# Antibody Fv variants against a protein-tyrosine-phosphatase

The target is a protein-tyrosine-phosphatase from Pseudomonadota.

Target sequence: MFDSVLVVCAGNICRSPTGEYVLKQKLEGKNIKVSSAGLTALEGKPADATAKQIAQANGVNMDAHQGRQLTSALVAQNSVILVMEERHLNDVHAHYPEARGKTFLLGKWINNAEIPDPYRQSQEAFEHVYTLIDSACSAWQKYL

Starting Fv, with heavy (HC) and light (LC) chains each numbered sequentially: VH: QVQLQESGPGLVKPSETLSLTCTVSGFSVSSYALHWVRQAPGKGLEWLGVIDANGNTNYNTPFTSRLTISVDTSKNQFSLKLSSVTAADTAVYYCARENDYYFDHWGQGTLVTVSS VL: EIVLTQSPDFQSVTPKEKVTITCRASQSVFYDLHWYQQKPDQSPKLLIKHASESVSGIPSRFSGSGSGTDFTLTINSLEAEDAATYYCQQDTGGKVTFGQGTKLEIK

Predicted starting complex, target first:
């Protein structure tokens, strides 16, 4: 039984805030806490402007988001950790051994898809990434 | 074939504005983050700033008051303006294309000398 | 600001030897650390991306390792053409920094 999900990417301004807010919306009514953090976070920064625009166009408001660094405390407080890339999985395991066994790709249930980093790229790249995150979050619903 | 080429005056007088253009081919300036990096003679690489595919800029802290990076999509170019130059701004200036946090292509570099 | 400190600043090396260059970051950059080679009067050339990933067209004698704060570039069986200056680079927190450089000369 999972009651807390932490979504993790590198900067915590593009992918993991999108994953956090999309998953929150899909899990509404389930008493599951969802939050996000970054492996190398832009501390205190809002979600990326393009990421916010794409999310807003899809009915998801990320205006309250502030980037924050992944810590041992955050790892301990969450029963599931969802990362974007295999490289992130390796990083989490290396720096937070206690996360082994509860860290998975967000794209696990969509053929282990990795979710590419749209940071500094075109609006089309952000749209593609949003679609992947939305699909991945939908697929996670039945396991959470 | 991806190429970047710096152009502009090789000599600039102190207190004036250094202005450079990077002309690119094989990709659109609106599809990648594009950077300026410089190297003073005999010294290491110094990052100046970036303009991303959406037109957002971020500058290295010492340069925030003097540096402007802009793009001209109709000419497939991006540019650097550095105001109030001194001899300390004498360097080879490179433009570079970012892919996934690293620079995959660099221009050949252009030397700019700041001298009276 | 993330400071990258390379070691050594300079090394005189013998062909066929194994050469190791280190880069230490002032705070974790996880795997977002990249290596460049710069020969005299040339622009930098990408050697290794994301700490250890190979780059097309780069000889296999170049390899990278590390994560977090401590990174290593290894040249296995040095060749004369490898005389150059080597730089590490990161792009964490929205601002890029380079290490100060390591110059390799051939004996």
């Amino acid at each position: 039984m999972f009651d807390s999900v932490l979504v993790v990417c590198a900067g915590n301004i593009c992918r993991s805030p999108t994953g956090e807010y999309v998953l929150k919306q899909k899990l509404e009514g389930k008493n599951i806490k969802v939050s996000s953090a970054g492996l190398t976070a832009l501390e205190g920064k809002p979600a990326d402007a393009t990421a916010k625009q794409i999310a807003q166009a899809n009915g998801v408001n990320m205006d309250a988001h502030q980037g924050r660094q992944l810590t041992s405390a955050l790892v301990a407080q969450n029963s599931v950790i969802l990362v974007m890339e295999e490289r992130h999985l390796n990083d989490v395991h290396a720096h937070y051994p206690e996360a082994r066994g509860k860290t998975f790709l967000l794209g696990k249930w969509i053929n282990n898809a990795e979710i590419p980093d749209p940071y500094r790229q075109s609006q089309e790249a952000f749209e593609h990434v949003y679609t992947l995150i939305d699909s991945a979050c939908s697929a996670w619903q039945k396991y959470l | 074939q991806v190429q970047l080429q710096e152009s502009g005056p090789g000599l600039v007088k102190p207190s004036e504005t250094l202005s450079l253009t990077c002309t690119v081919s094989g990709f659109s300036v609106s599809s990648y983050a594009l950077h300026w990096v410089r190297q003073a003679p005999g010294k290491g690489l110094e990052w100046l700033g970036v303009i991303d595919a959406n037109g957002n800029t971020n500058y290295n802290t010492p340069f925030t008051s003097r540096l402007t990076i802009s793009v001209d999509t109709s000419k497939n170019q991006f540019s650097l303006k550095l105001s109030s130059v001194t001899a300390a701004d004498t360097a080879v200036y490179y433009c570079a294309r970012e892919n996934d946090y690293y620079f995959d292509h660099w221009g050949q570099g252009t030397l700019v000398t700041v001298s009276s | 600001e993330i400071v990258l400190t390379q070691s050594p600043d300079f090394q005189s090396v013998t062909p066929k030897e194994k050469v190791t260059i280190t880069c230490r970051a002032s705070q974790s950059v996880f795997y977002d650390l990249h290596w460049y080679q710069q020969k005299p009067d040339q622009s930098p050339k990408l050697l290794i991306k994301h700490a250890s990933e190979s780059v097309s067209g780069i000889p296999s004698r170049f390899s990278g390792s590390g994560s977090g704060t401590d990174f290593t570039l290894t040249i296995n069986s040095l060749e004369a053409e490898d005389a150059a200056t080597y730089y590490c680079q990161q792009d964490t927190g929205g601002k890029v920094t380079f290490g100060q450089g390591t110059k390799l000369e051939i004996k």

All structures and binding effects here are computational predictions, not experimental measurements.

## 1. LC His50Asp

LC His50Asp decreases predicted affinity relative to the starting design. The histidine lies against target Arg87 and hydrogen-bonds to it. An aspartate could in principle pair with that arginine, but its position is not reliably modelled, so loss of the histidine's contacts is only a tentative explanation. The starting design remains the current lead.

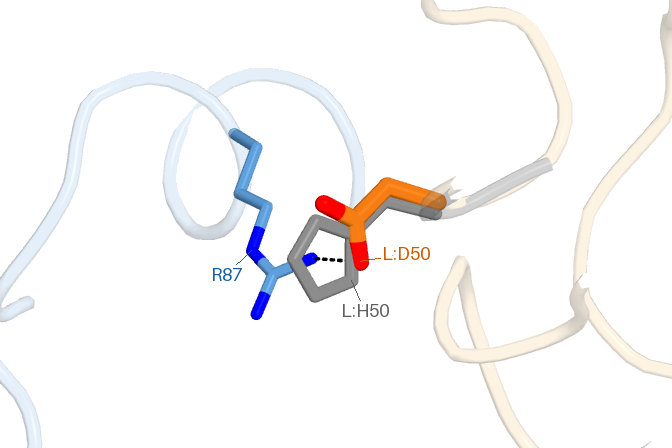
LC His50Asp beside target Arg87, with the old side chain in gray, the new one in orange and the target in blue. In every panel, a dashed line is a polar contact in that particular model; the discussion ignores those that don't recur across predictions.

## 2. LC Gly93Lys

LC Gly93Lys improves predicted binding. The glycine only grazes target Leu42, whereas the lysine hydrogen-bonds to the backbone of target Ala41. No salt bridge appears, so the benefit probably comes from reaching this loop's backbone rather than from pairing charges. This variant becomes the current lead.

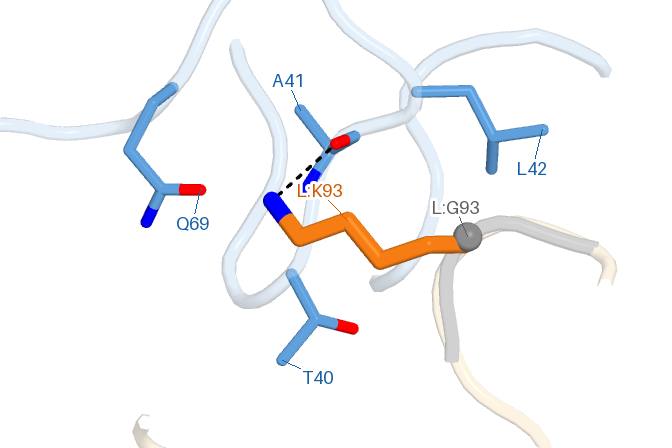
LC Gly93Lys with target Thr40, Ala41, Leu42 and Gln69.

## 3. HC Ser31Gly

With HC Ser31Gly, predicted binding is essentially unchanged. Neither residue keeps a consistent contact with the target, which suggests that the serine hydroxyl contributes little to the interface. The mutation is not carried forward.

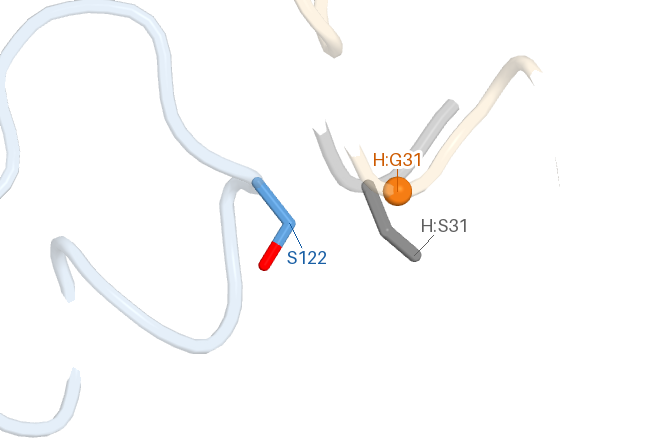
HC Ser31Gly shown with target Ser122.

## 4. HC Ala33Gly/LC Asp32Leu

HC Ala33Gly/LC Asp32Leu is computed to be favorable. Removing the HC methyl group leaves only a glancing contact with target Arg120. LC Asp32 has no stable partner on the target, while the leucine brushes target Ala10 and Thr40. Nearby, HC Glu98 now rests against target Arg120, and LC Tyr31 gains packing and a hydrogen bond with target His88.

The benefit may come from these neighbors settling into place, but neither mutation can be credited alone. Both enter the current lead.

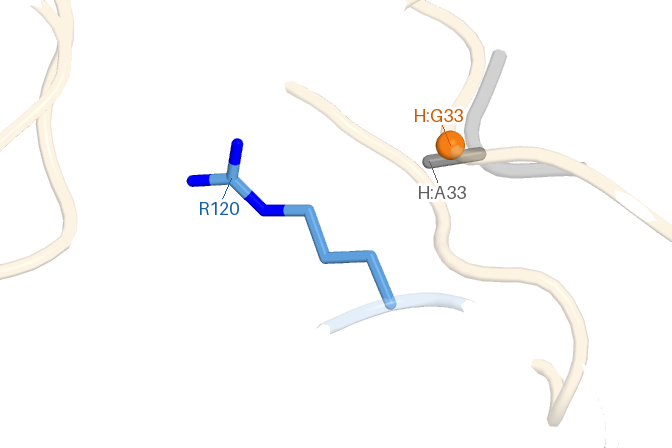
HC Ala33Gly next to target Arg120.

## 5. HC Glu98Trp/LC Tyr31Glu

HC Glu98Trp/LC Tyr31Glu is a poorer predicted binder than the current lead. The tryptophan lies against target Tyr119 and Arg120 but cannot replace the glutamate's salt bridge to Arg120. LC Glu31 forms a salt bridge with target Arg87, yet gives up the tyrosine's contacts with target His88 and brings a negative charge close to target Asp91. LC Glu53 also loses its own bridge to Arg87, and LC His50 its packing there.

The new ion pair thus seems to displace an existing one, although either mutation could account for the decline. Neither is kept.

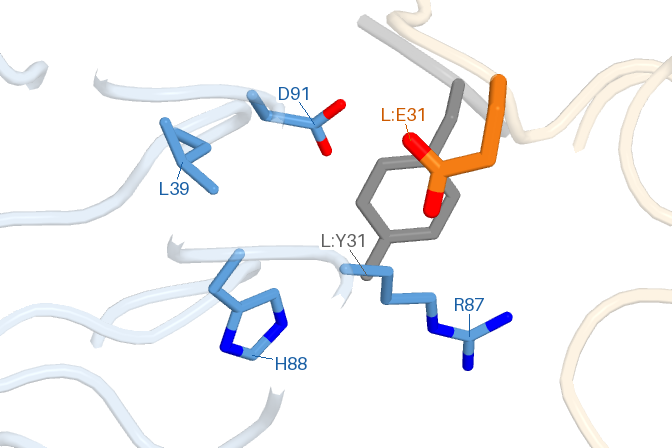
LC Tyr31Glu among target Leu39, Arg87, His88 and Asp91.

## 6. HC His35Asp/LC Glu53Trp

Predicted affinity decreases sharply with HC His35Asp/LC Glu53Trp. The HC histidine's faint contact with target Arg120 disappears with aspartate. On the LC, the salt bridge to target Arg87 gives way to packing by an uncharged indole. Losing that charge pair is a plausible cause, but this variant does not separate the mutations. The current lead stands.

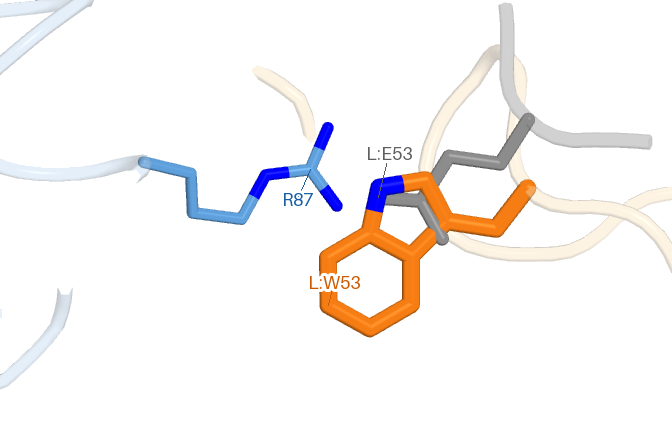
LC Glu53Trp beside target Arg87.

## 7. HC Tyr32Asp/Asn54Ser

HC Tyr32Asp/Asn54Ser is superior by the score. HC position 32 only skims target Arg120 with either side chain. HC Ser54 preserves the hydrogen bond to target Thr50 but lacks the asparagine's bond to the backbone of target Gln121, and HC Ala53 loses its packing with target Ser122.

These contacts do not explain the gain, though a negative charge near Arg120 might help at longer range. Both mutations are carried forward.

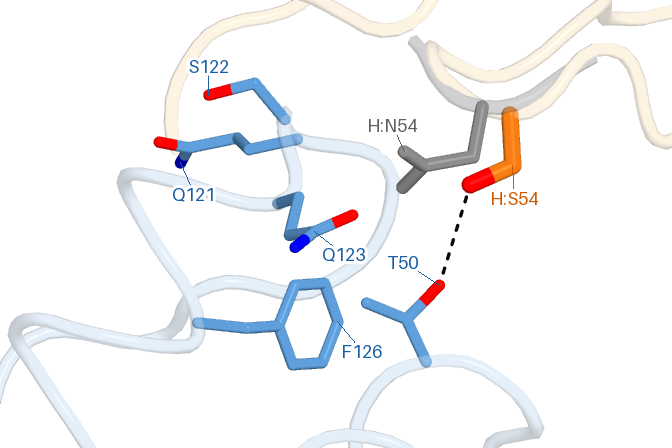
HC Asn54Ser with target Thr50, Gln121, Ser122, Gln123 and Phe126.

## 8. LC Val29Leu/Phe30Trp

LC Val29Leu/Phe30Trp increases predicted affinity. LC position 29 stays in marginal contact with target Thr40. LC Phe30 sits against target Leu39, Thr40, Asp91 and His95; the tryptophan leaves Thr40, retains the others, extends to Leu70, Val92 and Tyr96, and hydrogen-bonds to the Leu39 backbone. LC Leu32 now fits against target Thr40.

An indole offers a broader surface and an NH donor, which appear to suit this largely hydrophobic patch, although the leucine may share the credit. The pair joins the current lead.

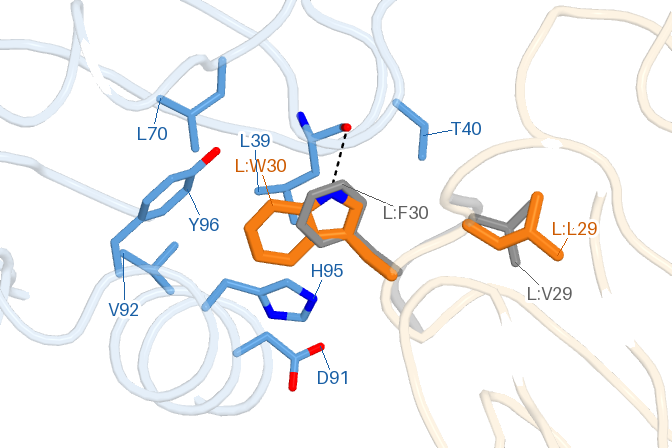
LC Val29Leu/Phe30Trp with target Leu39, Thr40, Leu70, Asp91, Val92, His95 and Tyr96.

## 9. LC Tyr31Phe

LC Tyr31Phe greatly reduces predicted binding. The ring still meets target Arg87 and His88, and also contacts target Asp91, but the hydrogen bond to His88 is gone. LC Leu32 loses its packing with target Thr40 as well. Since only a hydroxyl is removed, that group likely anchors the ring in this polar region in a way that packing cannot replace. The tyrosine stays.

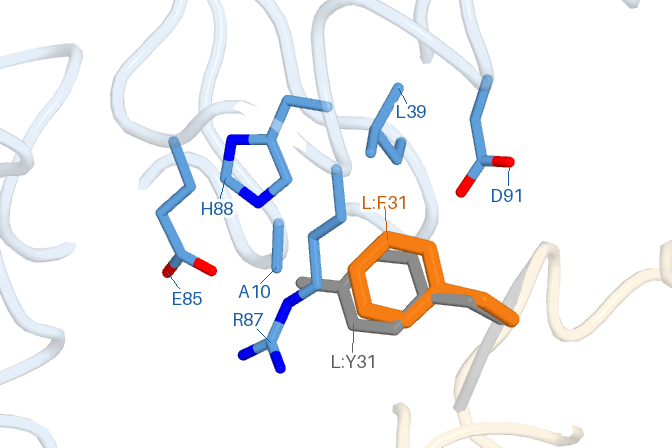
LC Tyr31Phe with target Ala10, Leu39, Glu85, Arg87, His88 and Asp91.

## 10. HC Asp52Asn/LC Tyr31Thr

HC Asp52Asn/LC Tyr31Thr is computed to be strongly unfavorable. HC Asn52 lies against target Arg120 as the aspartate does, but without a complementary charge. LC Thr31 hydrogen-bonds to target Asp91 and lacks the tyrosine's contacts with target Arg87 and His88. The bond from HC Ser54 to target Thr50 and the packing of LC Leu32 with target Thr40 also vanish.

The result fits a need for tyrosine's reach and its bond to His88, though the HC mutation may contribute. Both are dropped.

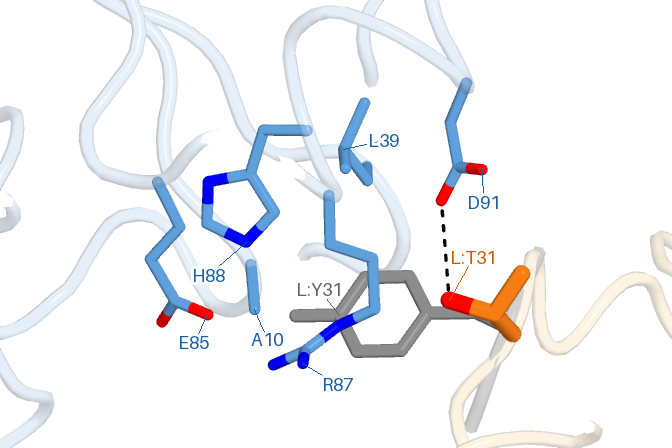
LC Tyr31Thr with target Ala10, Leu39, Glu85, Arg87, His88 and Asp91.

## 11. HC Tyr101Arg/LC Trp30Phe

HC Tyr101Arg/LC Trp30Phe leaves predicted binding about the same. The arginine trades the tyrosine's hydrogen bond and packing with target Asp117 for a salt bridge, and still rests on target Tyr119. LC Phe30 gives up target Leu70, Val92 and the bond to the Leu39 backbone. Meanwhile, target Asp91 gains hydrogen bonds with LC Ser67 and the LC Tyr31 backbone.

Gains and losses may cancel, or each mutation may matter little. The current lead retains HC Tyr101 and LC Trp30.

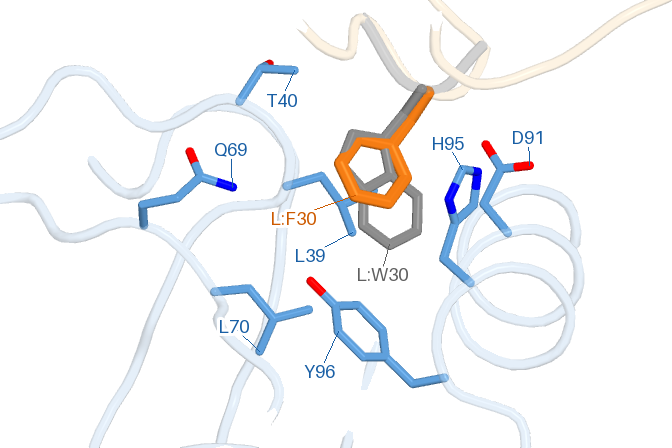
LC Trp30Phe with target Leu39, Thr40, Gln69, Leu70, Asp91, His95 and Tyr96.

## 12. LC His50Met/Gly94Leu

LC His50Met/Gly94Leu is inferior by the score. Methionine stays against target Arg87 but lacks the histidine's hydrogen bond. LC Leu94 keeps the backbone bond to target Arg120 and adds contact with target Leu42. Packing is lost between HC Glu98 and target Arg120, and between LC Leu32 and target Thr40.

The added hydrophobic contact apparently fails to offset these losses. A preference for LC His50 would agree with variant 1, but the leucine could also be at fault. Neither mutation is adopted.

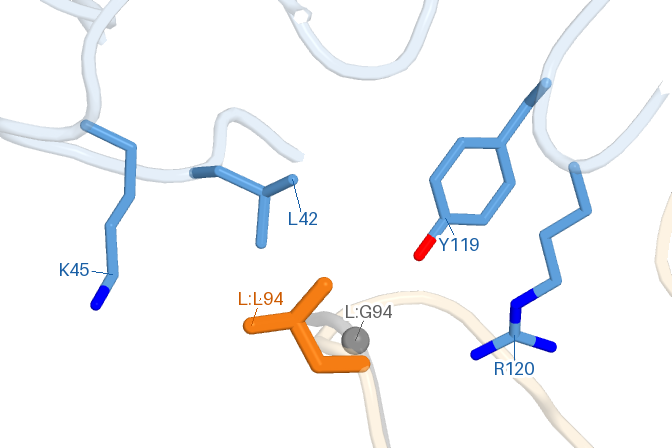
LC Gly94Leu with target Leu42, Lys45, Tyr119 and Arg120.

## 13. HC Asp32Ser/LC Thr92Gln

HC Asp32Ser/LC Thr92Gln is a much poorer predicted binder. HC Asp32 lightly touches target Arg120 and Gln121, and the serine only Arg120. LC Gln92 maintains the threonine's packing with target Thr40 and even adds a hydrogen bond to it.

The contacts do not account for so large a decline. Lost charge near Arg120 and the cost of ordering a longer side chain are both possibilities. The current lead is unchanged.

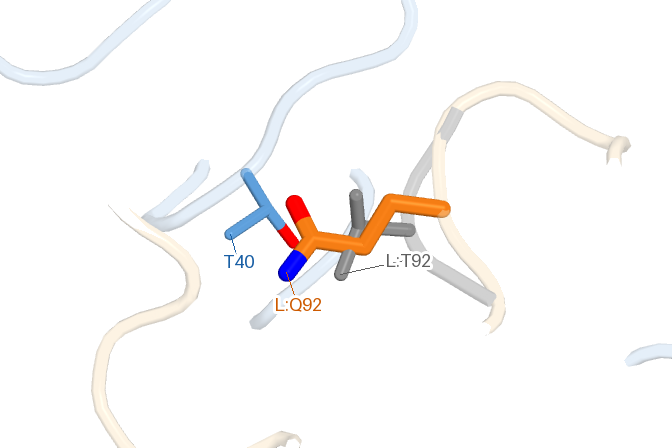
LC Thr92Gln beside target Thr40.

## 14. LC Glu53Trp

On its own, LC Glu53Trp causes a large decrease in predicted affinity. Packing again replaces the salt bridge to target Arg87. Farther away, LC Trp30 loses contact with target Leu70 and Val92, and HC Glu98 its packing with target Arg120, while HC Ala53 regains target Ser122.

This supports a need for negative charge at LC position 53. It also suggests that this mutation could suffice to explain variant 6, without showing that HC His35Asp is harmless. The glutamate is retained.

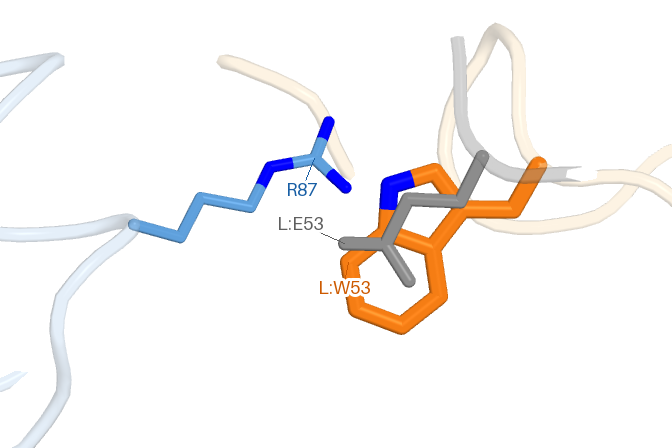
LC Glu53Trp shown with target Arg87.

## Final design

The best design is variant 8, a far better predicted binder than the start, with a confidently modelled interface. It carries HC Tyr32Asp/Ala33Gly/Asn54Ser and LC Val29Leu/Phe30Trp/Asp32Leu/Gly93Lys.

Final sequence: VH: QVQLQESGPGLVKPSETLSLTCTVSGFSVSSDGLHWVRQAPGKGLEWLGVIDASGNTNYNTPFTSRLTISVDTSKNQFSLKLSSVTAADTAVYYCARENDYYFDHWGQGTLVTVSS VL: EIVLTQSPDFQSVTPKEKVTITCRASQSLWYLLHWYQQKPDQSPKLLIKHASESVSGIPSRFSGSGSGTDFTLTINSLEAEDAATYYCQQDTKGKVTFGQGTKLEIK

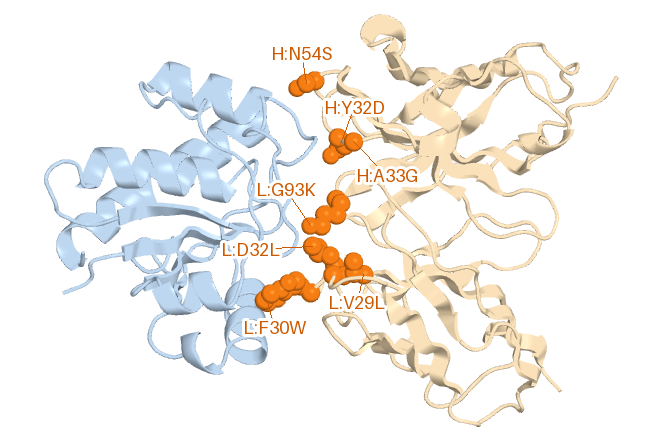
The final complex, with the target in pale blue, the binder in pale orange and side chains that differ from the start as orange spheres.

## What the target wants from a binder

The predictions favor acidic and polar partners around two target arginines. Arg120 forms salt bridges with HC Glu98 and LC Asp91, lies against HC Val50 and Asp52, and bonds to the backbones of HC Ala53 and LC Gly94. Arg87 pairs with LC Glu53 and HC Asp100 and hydrogen-bonds to LC His50.

Single mutations support glutamate at LC 53, histidine over aspartate at LC 50, tyrosine at LC 31 for target His88, and lysine over glycine at LC 93 for the target Ala41 backbone. Paired mutations give less direct support to a large aromatic at LC 30 near target Leu39, leucines at LC 29 and 32, aspartate at HC 32, glycine at HC 33 and serine at HC 54. At HC 101, either tyrosine or arginine engages target Asp117 in the models.

The predictions disfavor variants that trade the arginines' salt bridges or hydrogen bonds for hydrophobic bulk, or that replace LC Tyr31, even with phenylalanine. A new contact is best judged together with what its neighbors lose.